# Mutating a minibinder against a Vibrio leucine-rich repeat protein

A phenylalanine, set among leucines and isoleucines, marked the binding site on the target, a leucine-rich repeat domain-containing protein from Vibrio. The binder was a 66-residue minibinder. All structures and binding effects described here came from computation, not experiment.

Target sequence: TGQIFGILLSLALLTGCEHATEGLVYAKKLDGSQNKSMLVGYTGRETDVIISSSVTIIGEGAFVGHQLTNVTIPDSVTTIEDEAFKDNELTNLTIPDSVVAIGKGAFSDNKLTSVILPDSVLTIGEKAFSYNQLTSIVFPGSLTTIGDRAFLGNQLTSLEIPDSVTTIE

Starting binder: QPRRLTLEEERRLFAKVYSIAFGANYGIDEDEDEDEEEEARRRFEQTPLYQRIFDEYLRRVREAAQ

Predicted structure:
């Protein structure tokens, strides 16, 4: 039993796969089965959450108020919807370069001191990073839309715009 | 290579960047009267952050004019 458990852990490390955290709640298909591409909630107690590599959309409010200190977002995710991680304790964040859209208030009210916004990000919603501890922002190279008060309640001392950015709505 | 922006596009980009930086450090969720907002903008425009944003805007405008 212990040898088999150890082999499974080693195989996961070799493939780069992380075991998804228990308690992930998925949307349902019309036939009642799970749609594992769309994460809609969390019922677990872990504060260091690993999101399943099946997920492409982290749904509205999926992790609101779960005292998360860390989250691993897989490179299958393209969309982080409104308030998905609002009201947590995140201090650092890695947004995979598959993400195109960050919704309204998606990371509002966390403890972020830094964030790297990958060049894939086209839209950042209203208050998406409000009430954090960010001191610098580098705009994503493909950014086209940023909502009102996206960084409200931070302490920016640096803001950089890549030469590739032409217009922001 | 990124395309060259027109002068009007540079002005719009600067206005947006100004709004984001001002809002981040001086914005509130509550309504402000016009005098309080004006004073906050004057304070912001005295900061090194504003100066860097404005200097970058001027650099971009000069290059667009060449």

The binder's helix 1 lay against the target's Phe151 and its nonpolar neighbors, while helix 3 met the stretch from Leu156 to Asp163. Throughout, residues numbered above 100 are the target's and the rest are the binder's. Each variant was made from, and compared with, the best design so far, called the reference.

(1) Consider P2V with L49Q, which greatly weakened predicted binding. Pro2, in the binder's opening loop, had rested on the target's Asp163 and Ser164, and Leu49 of helix 3 on Leu156 and Ser158. The variant could not be placed reliably. A polar glutamine may suit Leu156 poorly, though losing the rigid proline could also have mattered.

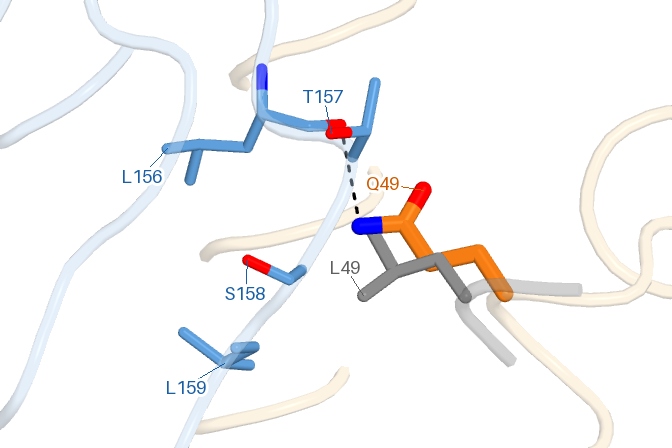
L49Q beside target Leu156, Thr157, Ser158 and Leu159, with the old side chain gray, the new one orange and target residues blue. In every panel, a dashed line is a polar contact in that particular model; the description keeps to bonds found in a majority of the models.

(2) The predicted affinity of the I20M, R52L variant came out far behind the reference, with no dependable pose. Ile20 of helix 1 had nestled against the target's Phe139, Ile146 and Phe151, and Arg52 of helix 3 had hydrogen-bonded to the Thr157 backbone. Methionine is more flexible than isoleucine, and a leucine side chain cannot hydrogen-bond, so either mutation could have been costly.

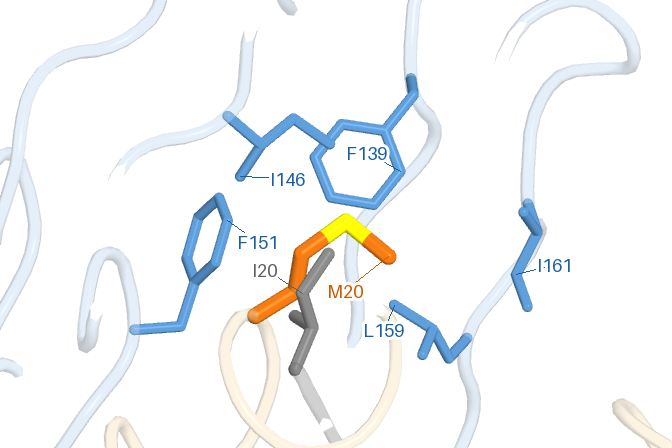
I20M with target Phe139, Ile146, Phe151, Leu159 and Ile161.

(3) The mutations were L5H and K16L, and the modelled hold on the target was about the same. On helix 1, Leu16 lost the lysine's hydrogen bonds to the Ile146 and Glu169 backbones but lay against Ile146 and Ile168. In the opening loop, His5 kept the Thr166 contact and added a bond to the Val165 backbone, while Ile20 gained Leu159. Gains may have offset losses, and the starting design remained the reference.

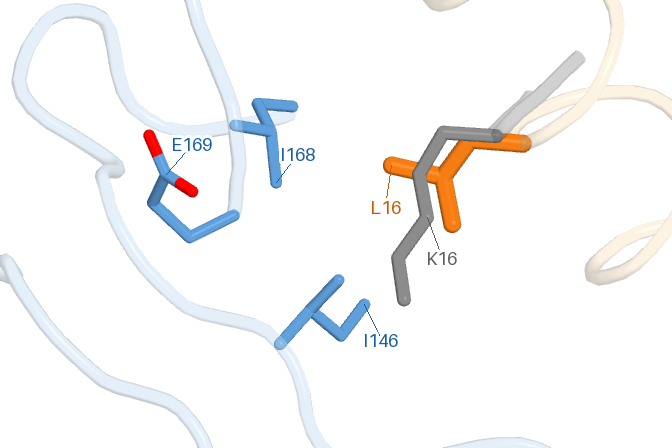
K16L with target Ile146, Ile168 and Glu169.

(4) Under P2A and I20A, predicted binding was worse, and the pose became uncertain. Alanine is too short to cover the target's Phe139, Ile146 and Phe151 as Ile20 had. That seemed a likely cost, although the proline beside Asp163 and Ser164 was removed too.

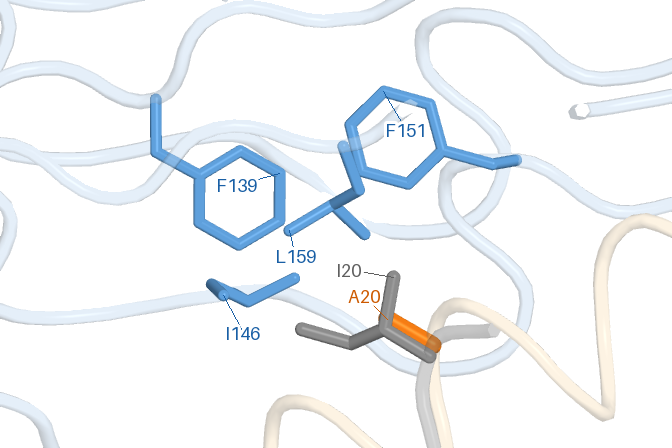
I20A with target Phe139, Ile146, Phe151 and Leu159.

(5) Applied to the reference, I28V and R60N strongly disfavored binding in the prediction and left no trustworthy pose. Ile28, in the loop after helix 1, had only grazed the target's Arg149 and Leu152, whereas Arg60 of helix 3 had formed a salt bridge with Asp163. Losing that charge pair to a short, neutral asparagine was the more plausible cause.

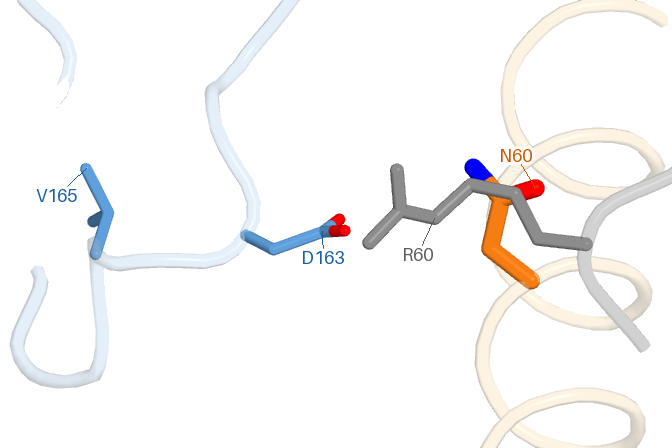
R60N with target Asp163 and Val165.

(6) Consider A21L with N25R, which made computed binding far worse and the binder's position unclear. On helix 1, Ala21 had brushed the target's Leu159, and Asn25 had lain on Leu156 while hydrogen-bonding to its backbone. Both replacements were larger and may have crowded the interface.

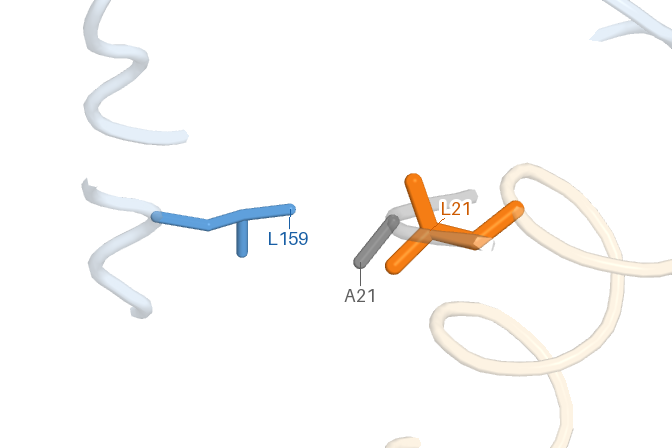
A21L near target Leu159, with the variant laid onto the earlier design's pose.

(7) The predicted affinity of the K16R, G23L variant came out ahead, and it became the reference. Arg16 kept the lysine's bonds to the Ile146 and Glu169 backbones and its contact with Ile168. Leu23, on helix 1, lightly touched Arg149, Leu152 and Gly153, where glycine had only skimmed Leu152. These small differences did not clearly explain the gain, though replacing glycine often steadies a helix.

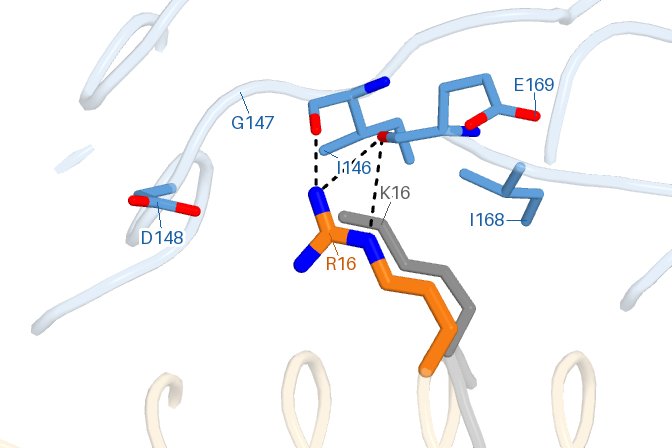
K16R with target Ile146, Gly147, Asp148, Ile168 and Glu169.

(8) The mutations were A24V and I28G, and the modelled hold was far looser, without a credible pose. Ala24 of helix 1 had sat against the target's Phe151 and Leu156, its backbone bonded to those of Gly153 and Asn154. So close an approach probably left little room for branched valine. Ile28 had by then made a backbone hydrogen bond to Arg149, which a flexible glycine may have disturbed.

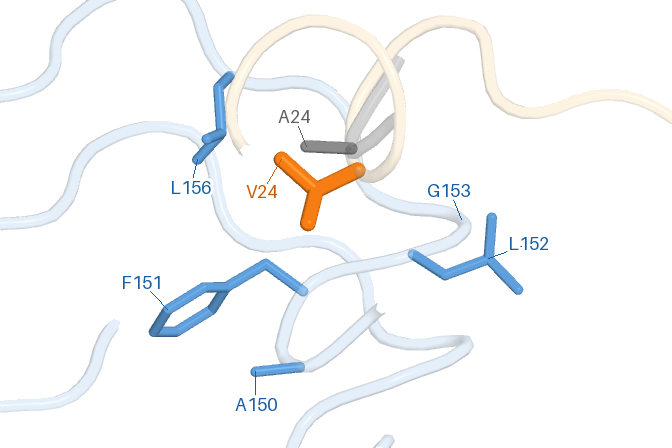
A24V with target Phe151, Leu152, Gly153 and Leu156, the variant laid onto the earlier design's pose.

(9) Under I28S and R52Q, predicted binding was better, and both were carried forward. Gln52 hydrogen-bonded to the target's Leu159 backbone, where arginine had bonded to that of Thr157. Ser28 gave up the bond to Arg149 and merely brushed it and Leu152. Glutamine's amide may have fitted the target's strand better, but neither mutation was tested alone.

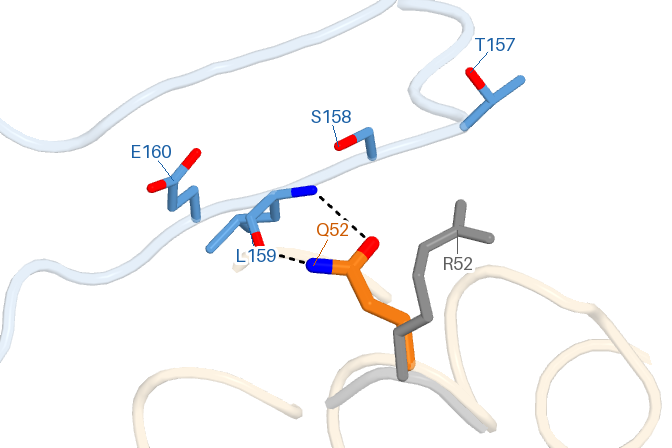
R52Q with target Thr157, Ser158, Leu159 and Glu160.

(10) Applied to the reference, S28Y and D29W were predicted to disfavor binding. In the loop after helix 1, Asp29 had formed a salt bridge with the target's Lys127 and had both touched and hydrogen-bonded to Tyr131. Trp29 found no lasting partner. Tyr28 settled against Arg149, apparently without making up for the lost polar contacts.

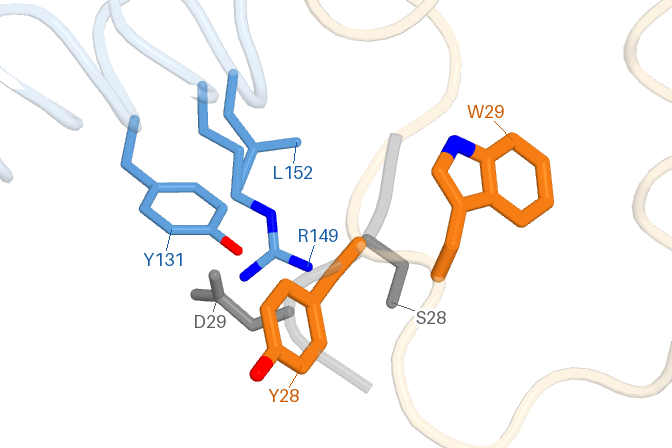
D29W and S28Y with target Tyr131, Arg149 and Leu152, the old binder laid onto the new pose.

(11) Consider R3A with A24I, which sharply reduced predicted binding and left the pose unresolved. Arg3, in the opening loop, had hardly reached the target's Thr166. Suspicion therefore fell on isoleucine, another branched side chain in Ala24's narrow space beside Phe151 and Leu156.

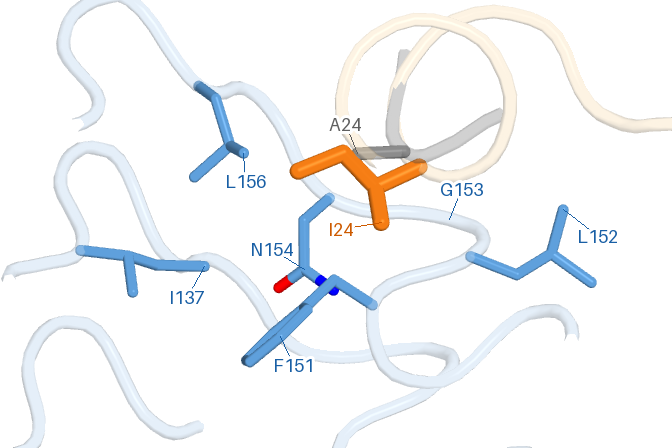
A24I with target Phe151, Gly153, Asn154 and Leu156, the variant laid onto the earlier design's pose.

(12) The computed affinity of the R16W, N25T variant fell far behind the reference. Trp16 lay on the target's Phe139, Ile146 and Ile168 but lost arginine's hydrogen bonds. Thr25 still touched Leu156 but lost Gln155 and the bond to the Leu156 backbone. Leu23 drew closer to Arg149, Leu152 and Gly153, while Ile20 left Phe151, and the bonds from Ala24 to Gly153 and Arg60 to Ile161 disappeared. The binder seemed to have shifted into a poorer fit.

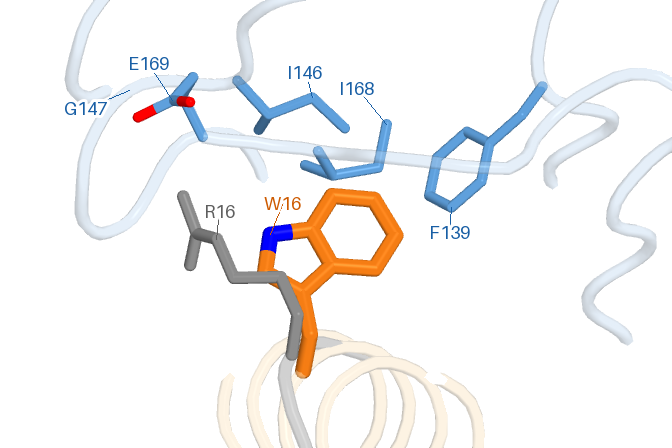
R16W with target Phe139, Ile146, Ile168 and Glu169.

(13) The mutations were A24G and D29I, and the predicted hold was looser. Gly24 made backbone bonds with the target's Asn154 and Gln155 but had no methyl group to set against Phe151 and Leu156. Ile29 leaned on Arg149, giving up Lys127 and Tyr131. Either loss could have outweighed Leu23's closer contact with Arg149, Leu152 and Gly153.

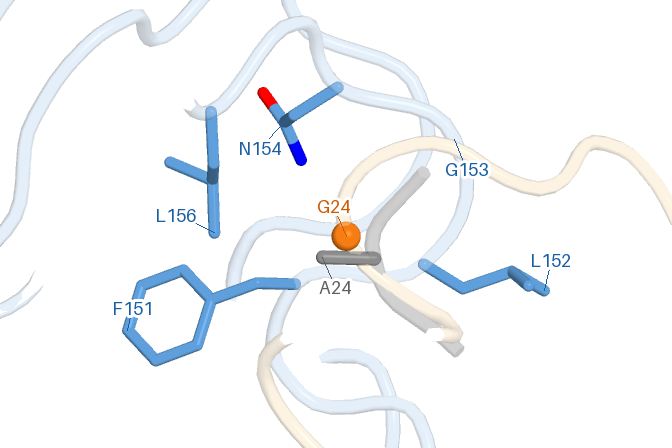
A24G with target Phe151, Gly153, Asn154 and Leu156.

(14) Under I20A and L49E, modelled binding was far worse, and no reliable pose emerged. Alanine again removed bulk from the target's Phe139, Ile146 and Phe151. Glutamate brought a charge to where Leu49 had covered Leu156, Thr157 and Ser158. As with glutamine, a polar group probably suited that spot badly.

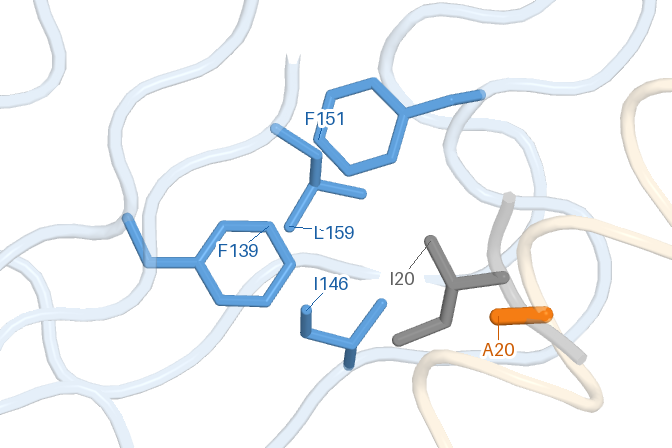
I20A with target Phe139, Ile146, Phe151 and Leu159, the variant laid onto the earlier design's pose.

(15) Applied to the reference, R16M and S28G heavily disfavored predicted binding. Met16 touched only the target's Ile146, and Gly28 skimmed Tyr131 and Leu152. Leu23 again moved closer, but Asp29 lost its bonds to Lys127 and Tyr131, and Ala24 its bond to Gly153. Variant 3 had lost the hydrogen bonds at position 16 with little net effect, so a loosened loop may have contributed here.

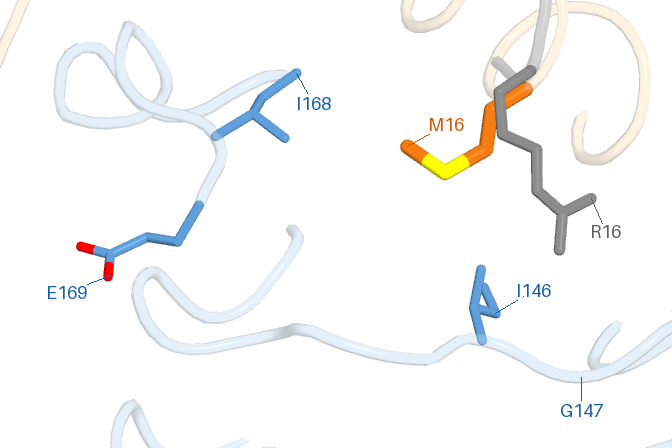
R16M with target Ile146, Gly147, Ile168 and Glu169.

(16) Consider E10L with L23V, which improved predicted binding and gave a new reference. Val23 sat against the target's Arg149 and Leu152, which leucine had only grazed, suggesting that the compact side chain fitted better. Position 10, on helix 1, made no persistent contact before or after. Nearby Leu13 gained Thr166 and Thr167, however, so an indirect effect of E10L remained possible.

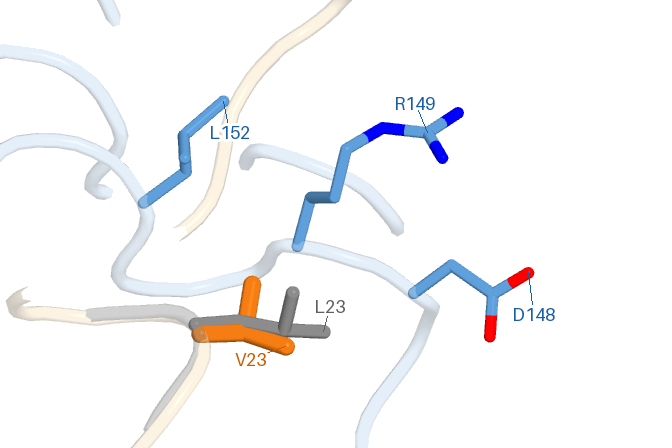
L23V with target Asp148, Arg149 and Leu152.

(17) The predicted affinity of the R3Q, N25D variant came out far behind, with an uncertain pose. Arg3 had lacked a stable partner, whereas Asn25 had lain on the target's Gln155 and Leu156 and bonded to the Leu156 backbone. Aspartate has a similar shape but is charged and cannot donate a side-chain hydrogen bond, a likely reason for the decline.

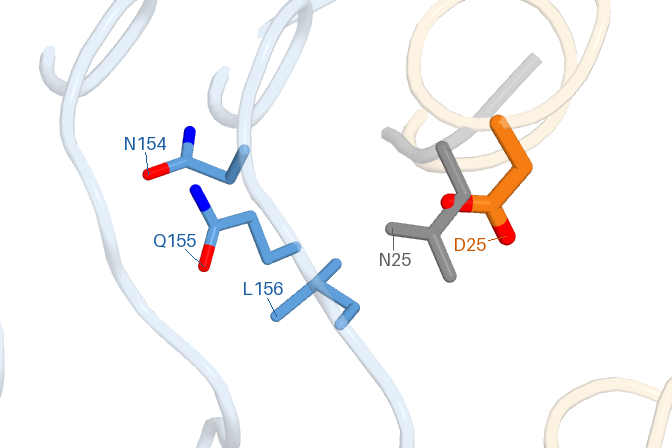
N25D with target Asn154, Gln155 and Leu156.

(18) The mutations were F14Y and A24L, and the computed hold was much looser, with no convincing pose. Phe14 of helix 1 had only just reached the target's Ile161. Its added hydroxyl could not be ruled out, but leucine, like valine and isoleucine, was probably too large for Ala24's place against Phe151 and Leu156.

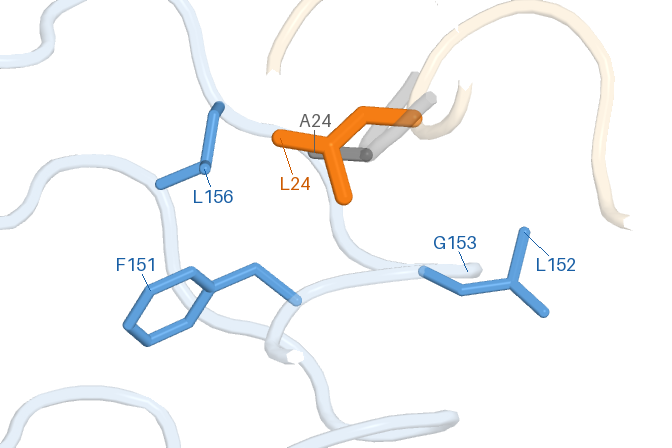
A24L with target Phe151, Leu152, Gly153 and Leu156.

Variant 16 was the best design overall, carrying E10L, K16R, G23V, I28S and R52Q relative to the start. Its interface was modelled with confidence, and its predicted binding was far better than the starting binder's.

Final binder: QPRRLTLEELRRLFARVYSIAFVANYGSDEDEDEDEEEEARRRFEQTPLYQQIFDEYLRRVREAAQ

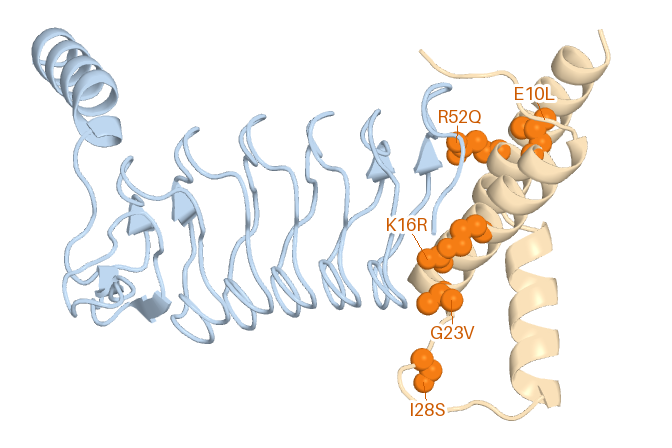
The final complex, with the target pale blue, the binder pale orange and the side chains that differ from the start as orange spheres.

Because mutations came in pairs, the preferences at single positions remained inferences. On helix 1, the predictions favored a snug nonpolar face: Ile20 on the target's Phe139 and Ile146, a compact Val23 on Arg149 and Leu152, and Ala24 against Phe151 and Leu156, small enough to let the backbones hydrogen-bond. Leu13 and Val17 extended this face toward Ile168 and Ile161, and Leu49 of helix 3 covered Leu156 from its side.

Around that core, the predictions favored polar side chains with specific partners. Arg16, Asn25 and Gln52 bonded to exposed target backbone, although leucine was tolerated at 16 alongside His5. A small Ser28 adjoined Asp29, which met the target's Lys127, Tyr131 and Arg149, while Arg59 and Arg60 paired with Asp163. The predictions argued against anything but alanine at 24, alanine or methionine at 20, replacing Asn25, glycine at 28, polar side chains at 49, and giving up the charges at 29 and 60.